# Designing a nanobody against a heme oxygenase

Our target is a biliverdin-producing heme oxygenase from Paenibacillaceae.

Target sequence: MGSTIMERLRQETAEQHERMEENRYARGIMAGSLDRAGYRRYLELFYGFIRPAEERIYPDAQLQAQGLDEGARRKAPLLERDLQALGLGADEIGRLPRCGELPDLSTPARKLGYLYVLEGSTLGGQIISRKLAASLGLEPDSGLRYFHAYGDDTRSRWLEMRSLIQQGSQGQEDETVAAARETFALLERWVEASA

Starting nanobody, numbered sequentially along the chain: QVQLQESGGGLVQAGGSLRLSCVASGRTIDNSEMVWFRQAPGKERKFVAAIHDEVTVAAESVKGRFTISRDNAKNTVHLQMNSLKPEDTAVYYCHSDDDFVRYSYWGKGTQVTVSS

In silico complex, binder last:
């Protein structure tokens, strides 16, 4: 049996995924040592990457026809609410630096590679959310909307995304894998360059 | 180590029904993602349906006709196939995958043939 797209994605992004989990912000969160200002900075970095990426991937008629609920999947609005809860005004958020080196998101198959990364991260985000709640006293309404993500629905939303990737990447699996690897690498570079 | 054994395939007329079973041995599957794939002659393997916990998804081409389910007491996954069409003719494979382990497992497949 040849590998499924999900097996390829897991195998071919494993090193990139590990590196992303080892950045100083992630380590600080897991150790309970990242303060509120550091956490706000981490969210600013995600916003600077995710906002312009979402402008390139949405809307997508092909992915919508395959069952992608774009409104439920958008994460930039969650980050905006978190940044507001942490003290930034709308003008400040609008002026935050945006990453200029984004993955190539020109096709639905490559968008699915991006979504593999961002939607796959929501499982690890549950652990991060609990750590931040404990160390900083935060709740979803006070700065944890992004990492809380789908809450109790996170596993079901991930299963839905896996099925969409399985169906939507058919015949274009190399592009999906390439985009996932690019997404990890560029996000990690963005976070490290700003540290 | 997991071993997967499919059964329930066969020849059926268009409009008919079949129920596939996939029995797992070696460990419980109640926390695993279980997937049915199919492969028609000369074509690429395609996703059919998946189940994890109580959440199920199905490919658009079979939605409303095929239902995946799990019987944890028997360590078994089922695929109920109704309103079968000739284009459903394929070998059907059971697959076990877990996001947090490095291993995945395949059954040997069961043939479904839908005659017009």
């Amino acid at each position: 049996m040849g590998s499924t797209i999900m097996e390829r994605l897991r195998q071919e992004t494993a090193e990139q995924h590990e590196r992303m989990e080892e950045n100083r912000y992630a380590r600080g969160i897991m150790a309970g040592s990242l303060d509120r200002a550091g956490y706000r900075r981490y969210l600013e970095l995600f916003y600077g990457f995710i906002r312009p990426a979402e402008e390139r991937i949405y809307p997508d008629a092909q992915l919508q026809a395959q069952g992608l609920d774009e409104g439920a999947r958008r994460k930039a609005p969650l980050l905006e609410r978190d940044l507001q809860a942490l003290g930034l005004g709308a003008d400040e958020i609008g002026r935050l630096p945006r990453c200029g080196e984004l993955p190539d998101l020109s096709t639905p198959a490559r968008k699915l590679g991006y979504l593999y990364v961002l939607e796959g991260s929501t499982l690890g985000g549950q652990i991060i959310s609990r750590k931040l709640a404990a160390s900083l006293g935060l709740e979803p309404d006070s700065g944890l909307r992004y990492f809380h993500a789908y809450g109790d629905d996170t596993r079901s939303r991930w299963l839905e995304m896996r099925s969409l990737i399985q169906q939507g990447s058919q015949g274009q699996e190399d592009e999906t894998v390439a985009a996932a690897r690019e997404t990890f690498a560029l996000l990690e570079r963005w976070v490290e360059a700003s540290a | 180590q997991v071993q997967l054994q499919e059964s329930g395939g066969g020849l059926v007329q268009a409009g008919g029904s079949l129920r596939l079973s996939c029995v797992a041995s070696g460990r419980t599957i109640d926390n695993s993602e279980m997937v049915w794939f199919r492969q028609a002659p000369g074509k690429e393997r395609k996703f059919v349906a998946a189940i994890h916990d109580e959440v199920t998804v199905a490919a658009e081409s079979v939605k409303g006709r095929f239902t995946i389910s799990r019987d944890n007491a028997k360590n078994t996954v089922h695929l109920q196939m109704n309103s079968l069409k000739p284009e459903d003719t394929a070998v059907y494979y059971c697959h076990s995958d877990d996001d947090f382990v490095r291993y995945s497992y395949w059954g040997k497949g069961t043939q479904v043939t839908v005659s017009s």

None of these binders has been made or tested, so every structure and outcome here is a prediction.

## H95Y

We begin in the nanobody's CDR3, where His95 hydrogen-bonds to the target's Glu7, and we put in tyrosine. From what the model says, H95Y likely diminishes binding. No reliable pose emerges, so we can only guess that the longer ring fits poorly beside Glu7. The starting design remains our baseline.

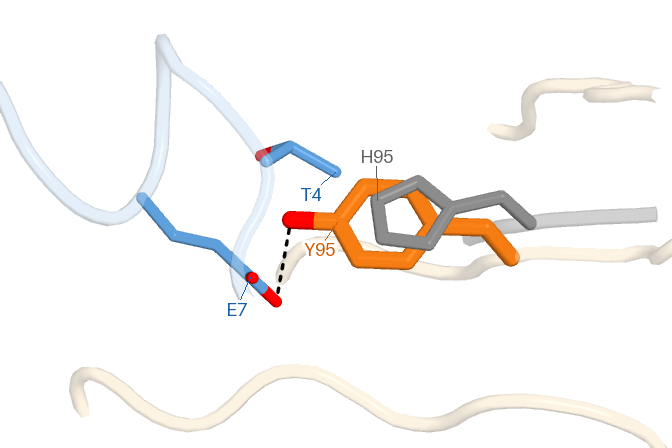
H95Y near the target's Thr4 and Glu7, with the old side chain in gray, the new one in orange and target residues in blue. The close-ups each come from a single predicted structure, whose polar contacts are dashed; a bond that most other predictions lack is treated as absent in the text.

## H52I

In CDR2, His52 rests against the target's Leu159. We try isoleucine, and the predicted consequence is a loss of binding. Again, the model cannot place the binder with confidence. Isoleucine usually suits a leucine neighbor, so perhaps this spot prefers a flat ring. We keep histidine.

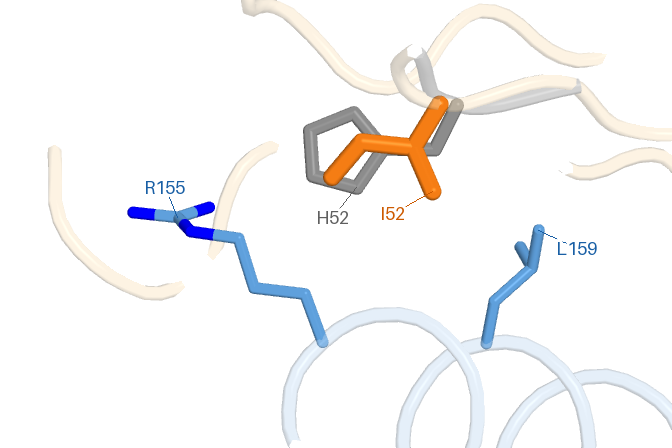
H52I with the target's Arg155 and Leu159.

## S104R

Back in CDR3, Ser104 also hydrogen-bonds to the target's Glu7. For the S104R variant, we'd expect weaker binding than the baseline's. Arginine could in principle pair with the glutamate, but the pose is uncertain, and there may be too little room. Serine stays.

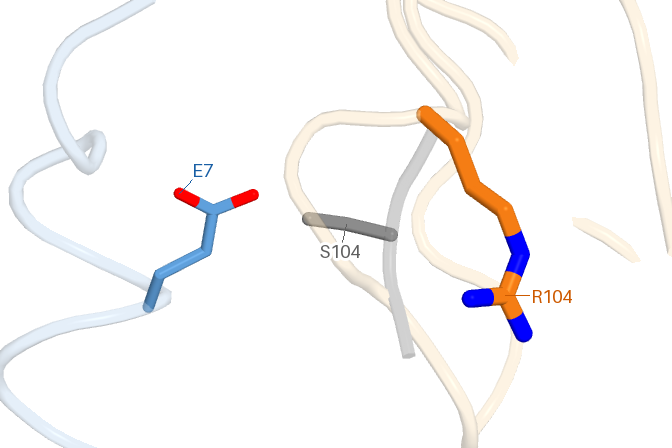
S104R, laid onto the earlier design's pose, with the target's Glu7.

## E33I

Glu33, in CDR1, lies against the target's Leu159 and Arg162 and forms a salt bridge with the arginine. Under E33I, predicted affinity goes up sharply.

Isoleucine keeps the packing on Arg162, although the salt bridge and the Leu159 contact go, as does the contact between framework Phe37 and the target's Gln166. Those losses hardly explain a gain. Possibly burying a carboxylate here is costly, especially when the binder's Asp97 and Asp99 already pair with Arg162. This is our new baseline.

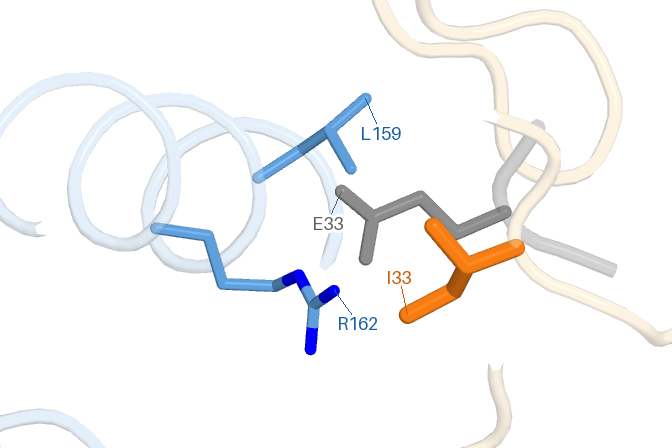
E33I with the target's Leu159 and Arg162.

## D53Q

Asp53, in CDR2, sits against the target's Arg155 in a salt bridge. With neutral glutamine there, modelled binding stays put. Gln53 only grazes the arginine, which suggests that the bridge contributes little. We leave the aspartate in.

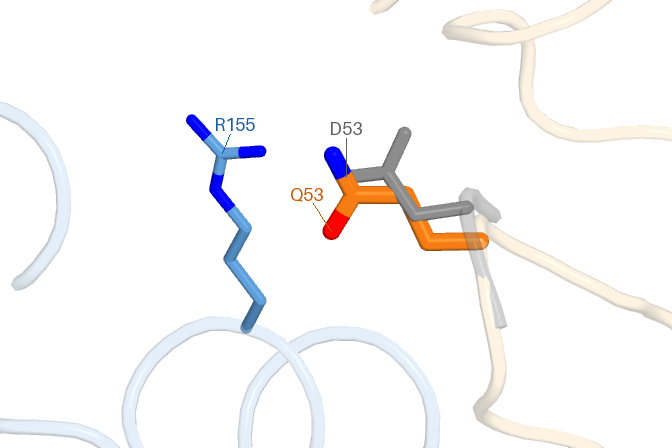
D53Q with the target's Arg155.

## V101Y

Val101, in CDR3, hydrogen-bonds through its backbone to the target's Arg10. Once V101Y is in the sequence, affinity is expected to be lower. Tyrosine finds no lasting partner, and the binder's Asp99 stops packing against the target's Trp158. The bulky ring may unsettle the loop, and we set this swap aside.

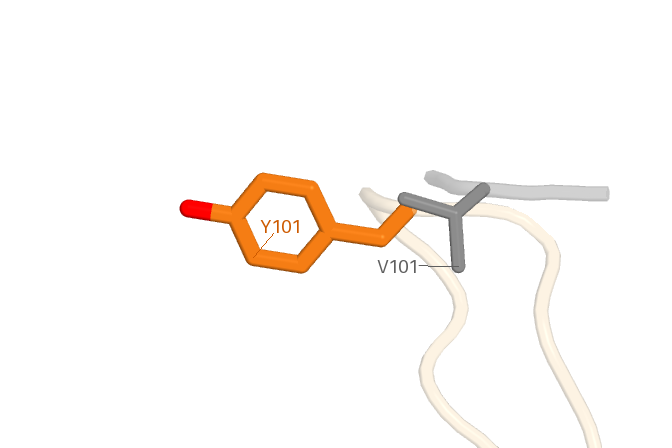
V101Y, with no target residue close enough to draw.

## H52G

We return to CDR2's His52, which in this baseline touches the target's Arg155 and Leu159. The model says that swapping in glycine likely diminishes binding a great deal. We get no dependable pose. Removing the side chain presumably leaves a gap and loosens the loop, so histidine remains.

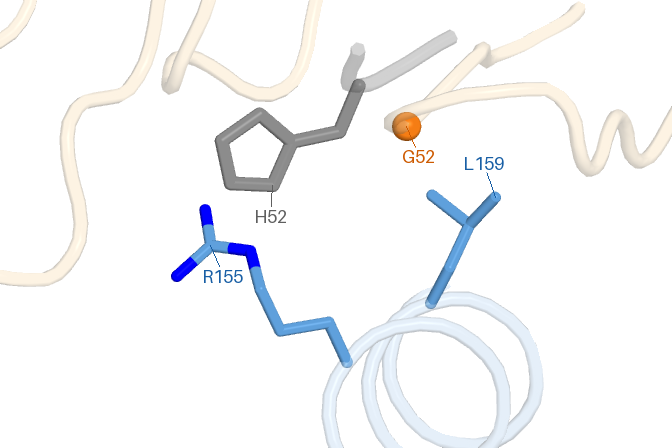
H52G with the target's Arg155 and Leu159.

## V57I

Also in CDR2, Val57 nestles against the target's Leu159, Glu160 and Ser163. Isoleucine adds just one carbon, and the computed result is a large loss of binding. Without a trustworthy pose we can't see why, but valine may already fill the space. We keep it.

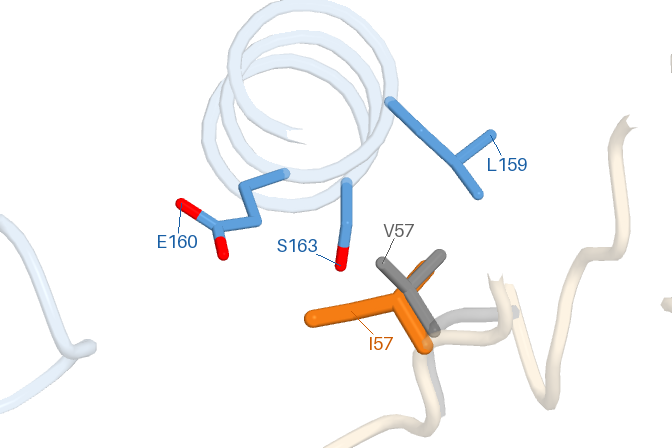
V57I with the target's Leu159, Glu160 and Ser163.

## A59G

Ala59, at the end of CDR2, leans on the target's Gln167. For A59G, we'd expect binding on par with the baseline's. Glycine hardly reaches Gln167, while the binder's Phe37 regains its contact with the target's Gln166. The methyl group seems dispensable, but with nothing gained, the baseline stands.

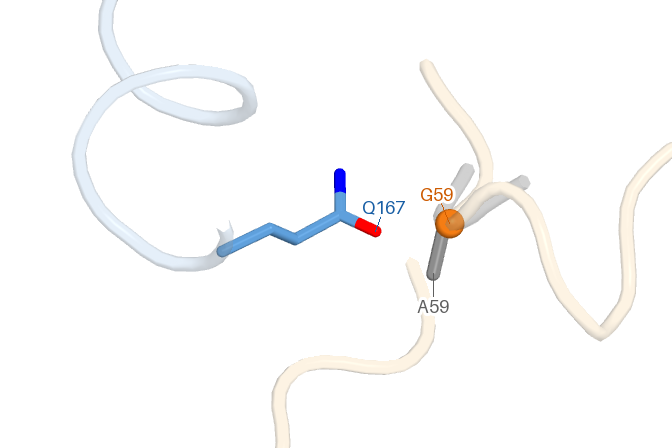
A59G with the target's Gln167.

## H52W

Now we give tryptophan to CDR2 position 52, where histidine contacts the target's Arg155 and Leu159. Under H52W, predicted affinity goes up.

The indole keeps those partners and also reaches the target's Leu123 and Trp158. Taken with isoleucine and glycine, this suggests a broad, largely hydrophobic patch that a large, flat ring covers best. We carry Trp52 forward.

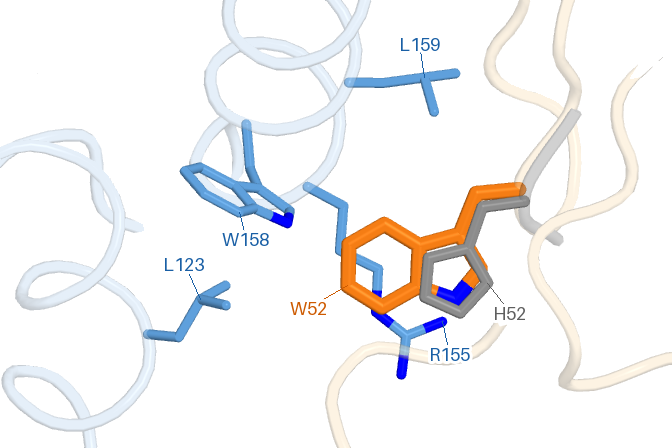
H52W with the target's Leu123, Arg155, Trp158 and Leu159.

## I29T, D99E, V101K and Y103K

These swaps arrive together, I29T in CDR1 and the rest in CDR3. Beforehand, Ile29 and Tyr103 have no consistent target contact, and Val101 just brushes the target's Arg10. Asp99 packs against and hydrogen-bonds to the target's Trp158, and forms a salt bridge with Arg162. With the whole set, modelled binding goes up.

Glu99 keeps the aspartate's interactions, Lys103 skims Arg10, and Thr29 and Lys101 make no stable contact. In CDR1, the Asp30 backbone and Asn31 gain hydrogen bonds to the target's Arg155, and Ile33 now meets its Leu159. Meanwhile, the binder's Arg45 loses a backbone hydrogen bond to the target's Gln170, and Ser104 stops packing on its Glu7. The loops may be settling more favorably, but we can't credit any single swap. All four enter the baseline.

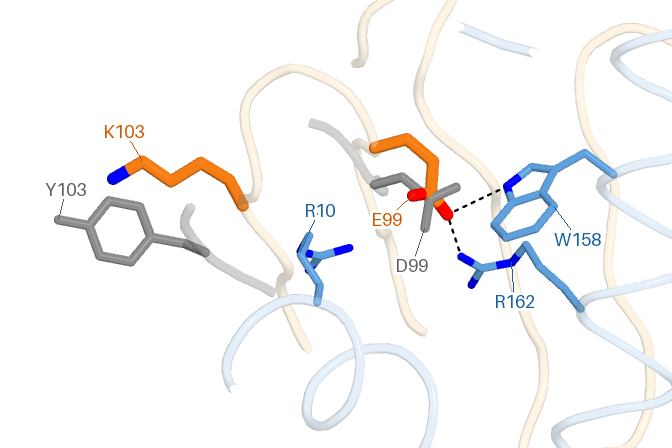
D99E and Y103K with the target's Arg10, Trp158 and Arg162.

## T28S

Thr28, in CDR1, has no regular partner on the target. Once T28S is in, affinity is predicted to be about unchanged. Serine has no partner either. The CDR1 hydrogen bonds to Arg155 disappear, while the binder's Glu99 reaches the target's Leu123 and Trp106 hydrogen-bonds to its Glu7. These shifts may cancel or simply matter little. Threonine stays.

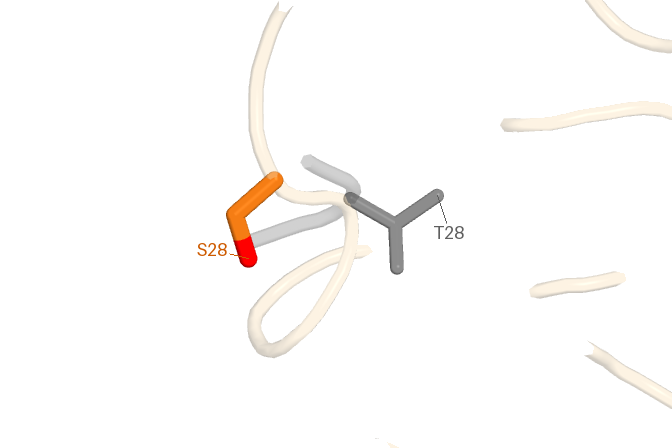
T28S, with no target residue near enough to show.

## V55N

Val55, in CDR2, packs against the target's Ser156 and Leu159. According to the model, V55N likely weakens binding severely.

Asparagine leaves Leu159 and scarcely meets Ser156, and the interface rearranges. The binder's Trp52 picks up the target's Glu160 and Ser163, and Phe47 gains a backbone hydrogen bond to Gln170. But the binder's Ile33, Phe47 and Ala50 lose their packing on Arg162, Ser163 and Leu159, respectively. An amide probably can't stand in for valine's compact, branched shape, so we drop this design.

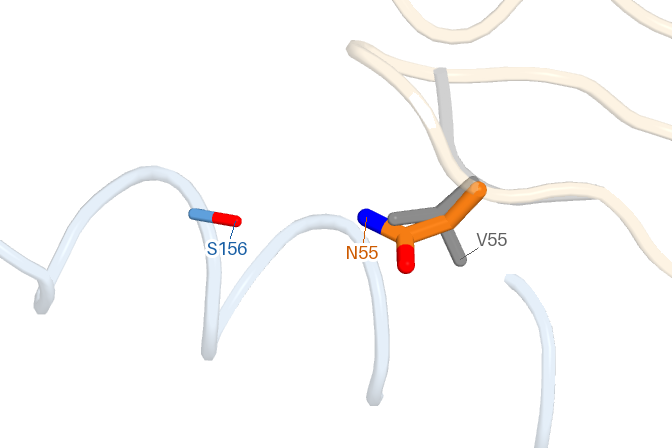
V55N with the target's Ser156, the old binder laid onto the new pose.

## V55T

At the same position, we replace the valine touching the target's Ser156 and Leu159 with threonine. The predicted consequence is a gain in binding.

Threonine holds on to both neighbors. The binder's Glu99 adds packing on the target's Leu123, and Trp106 a hydrogen bond to its Glu7, although both also appeared with T28S. The binder's Arg45 loses a hydrogen bond to the target's Ser3 backbone, and Ala50 leaves Leu159. Unlike asparagine, threonine preserves valine's branching, and its hydroxyl may suit the polar surroundings of Ser156. It joins the baseline.

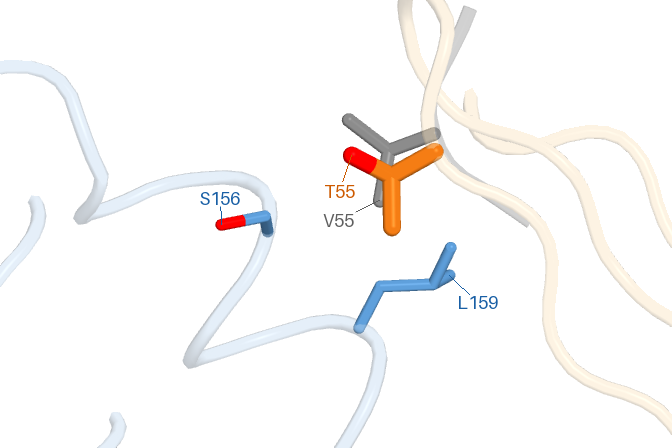
V55T with the target's Ser156 and Leu159.

## H95D

By now, CDR3's His95 makes only glancing contact with the target's Glu7. For the H95D variant, we'd expect much weaker binding than the baseline's. Aspartate puts a negative charge beside Glu7, and the binder's Glu99 loses a salt bridge to the target's Arg10. Repulsion is the likely cause here, and the tyrosine result suggests that size matters too. Histidine stays.

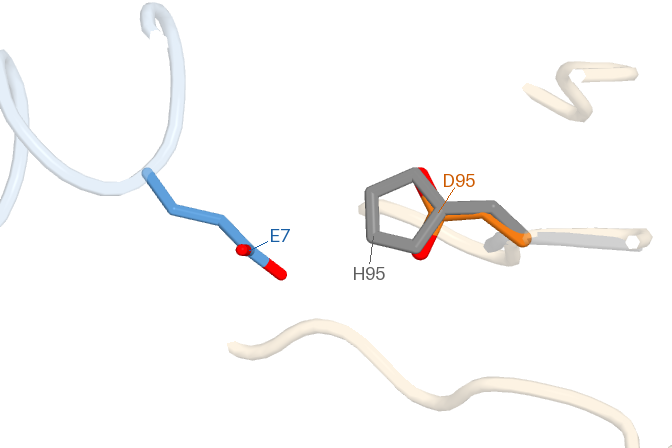
H95D with the target's Glu7.

## D53E

In CDR2, Asp53 still forms its salt bridge with the target's Arg155. Under D53E, computed affinity holds steady. Glutamate makes the same bridge, and since glutamine also did about as well, neither length nor charge seems critical. We keep aspartate.

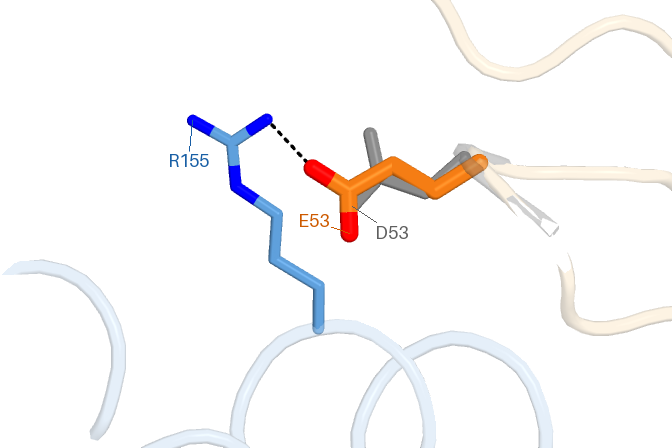
D53E with the target's Arg155.

## What this target wants

Our best design carries I29T, E33I, H52W, V55T, D99E, V101K and Y103K. It has a confidently modelled interface and is predicted to bind far better than the starting nanobody.

Final sequence: QVQLQESGGGLVQAGGSLRLSCVASGRTTDNSIMVWFRQAPGKERKFVAAIWDETTVAAESVKGRFTISRDNAKNTVHLQMNSLKPEDTAVYYCHSDDEFKRKSYWGKGTQVTVSS

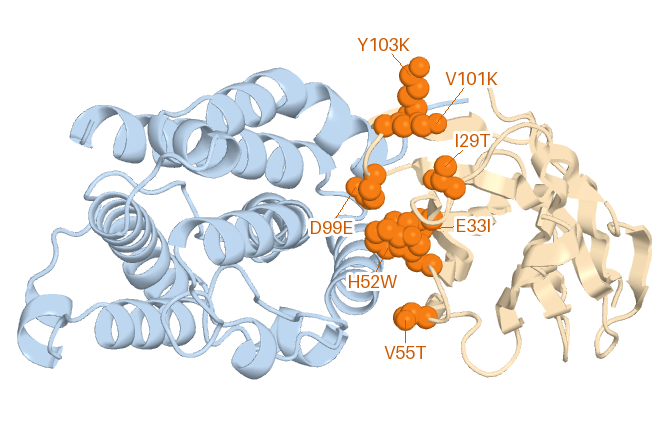
The whole final complex, with the target in pale blue, the binder in pale orange and side chains that differ from the start as orange spheres.

The predictions favor close packing on the target helix around Leu159 and Arg162. On the binder, that means hydrophobic isoleucine at 33, a broad aromatic at 52, and small branched residues at 55 and 57: threonine and valine, respectively.

Around that core, the favored design pairs its acidic Asp97 and Glu99 with the target's Arg10 and Arg162, and offers hydrogen bonds from Ser104 and Trp106 to the target's Glu7. Framework Phe37 and Phe47 add packing around the target's Gln166, though neither was varied. Binder positions 28, 53 and 59 tolerate the swaps we tried.

The predictions argue against glutamate at 33, glycine or isoleucine at 52, asparagine at 55, and extra bulk at 57. They also disfavor tyrosine at 95 or 101, arginine at 104, and especially a negative charge at 95, next to the target's Glu7.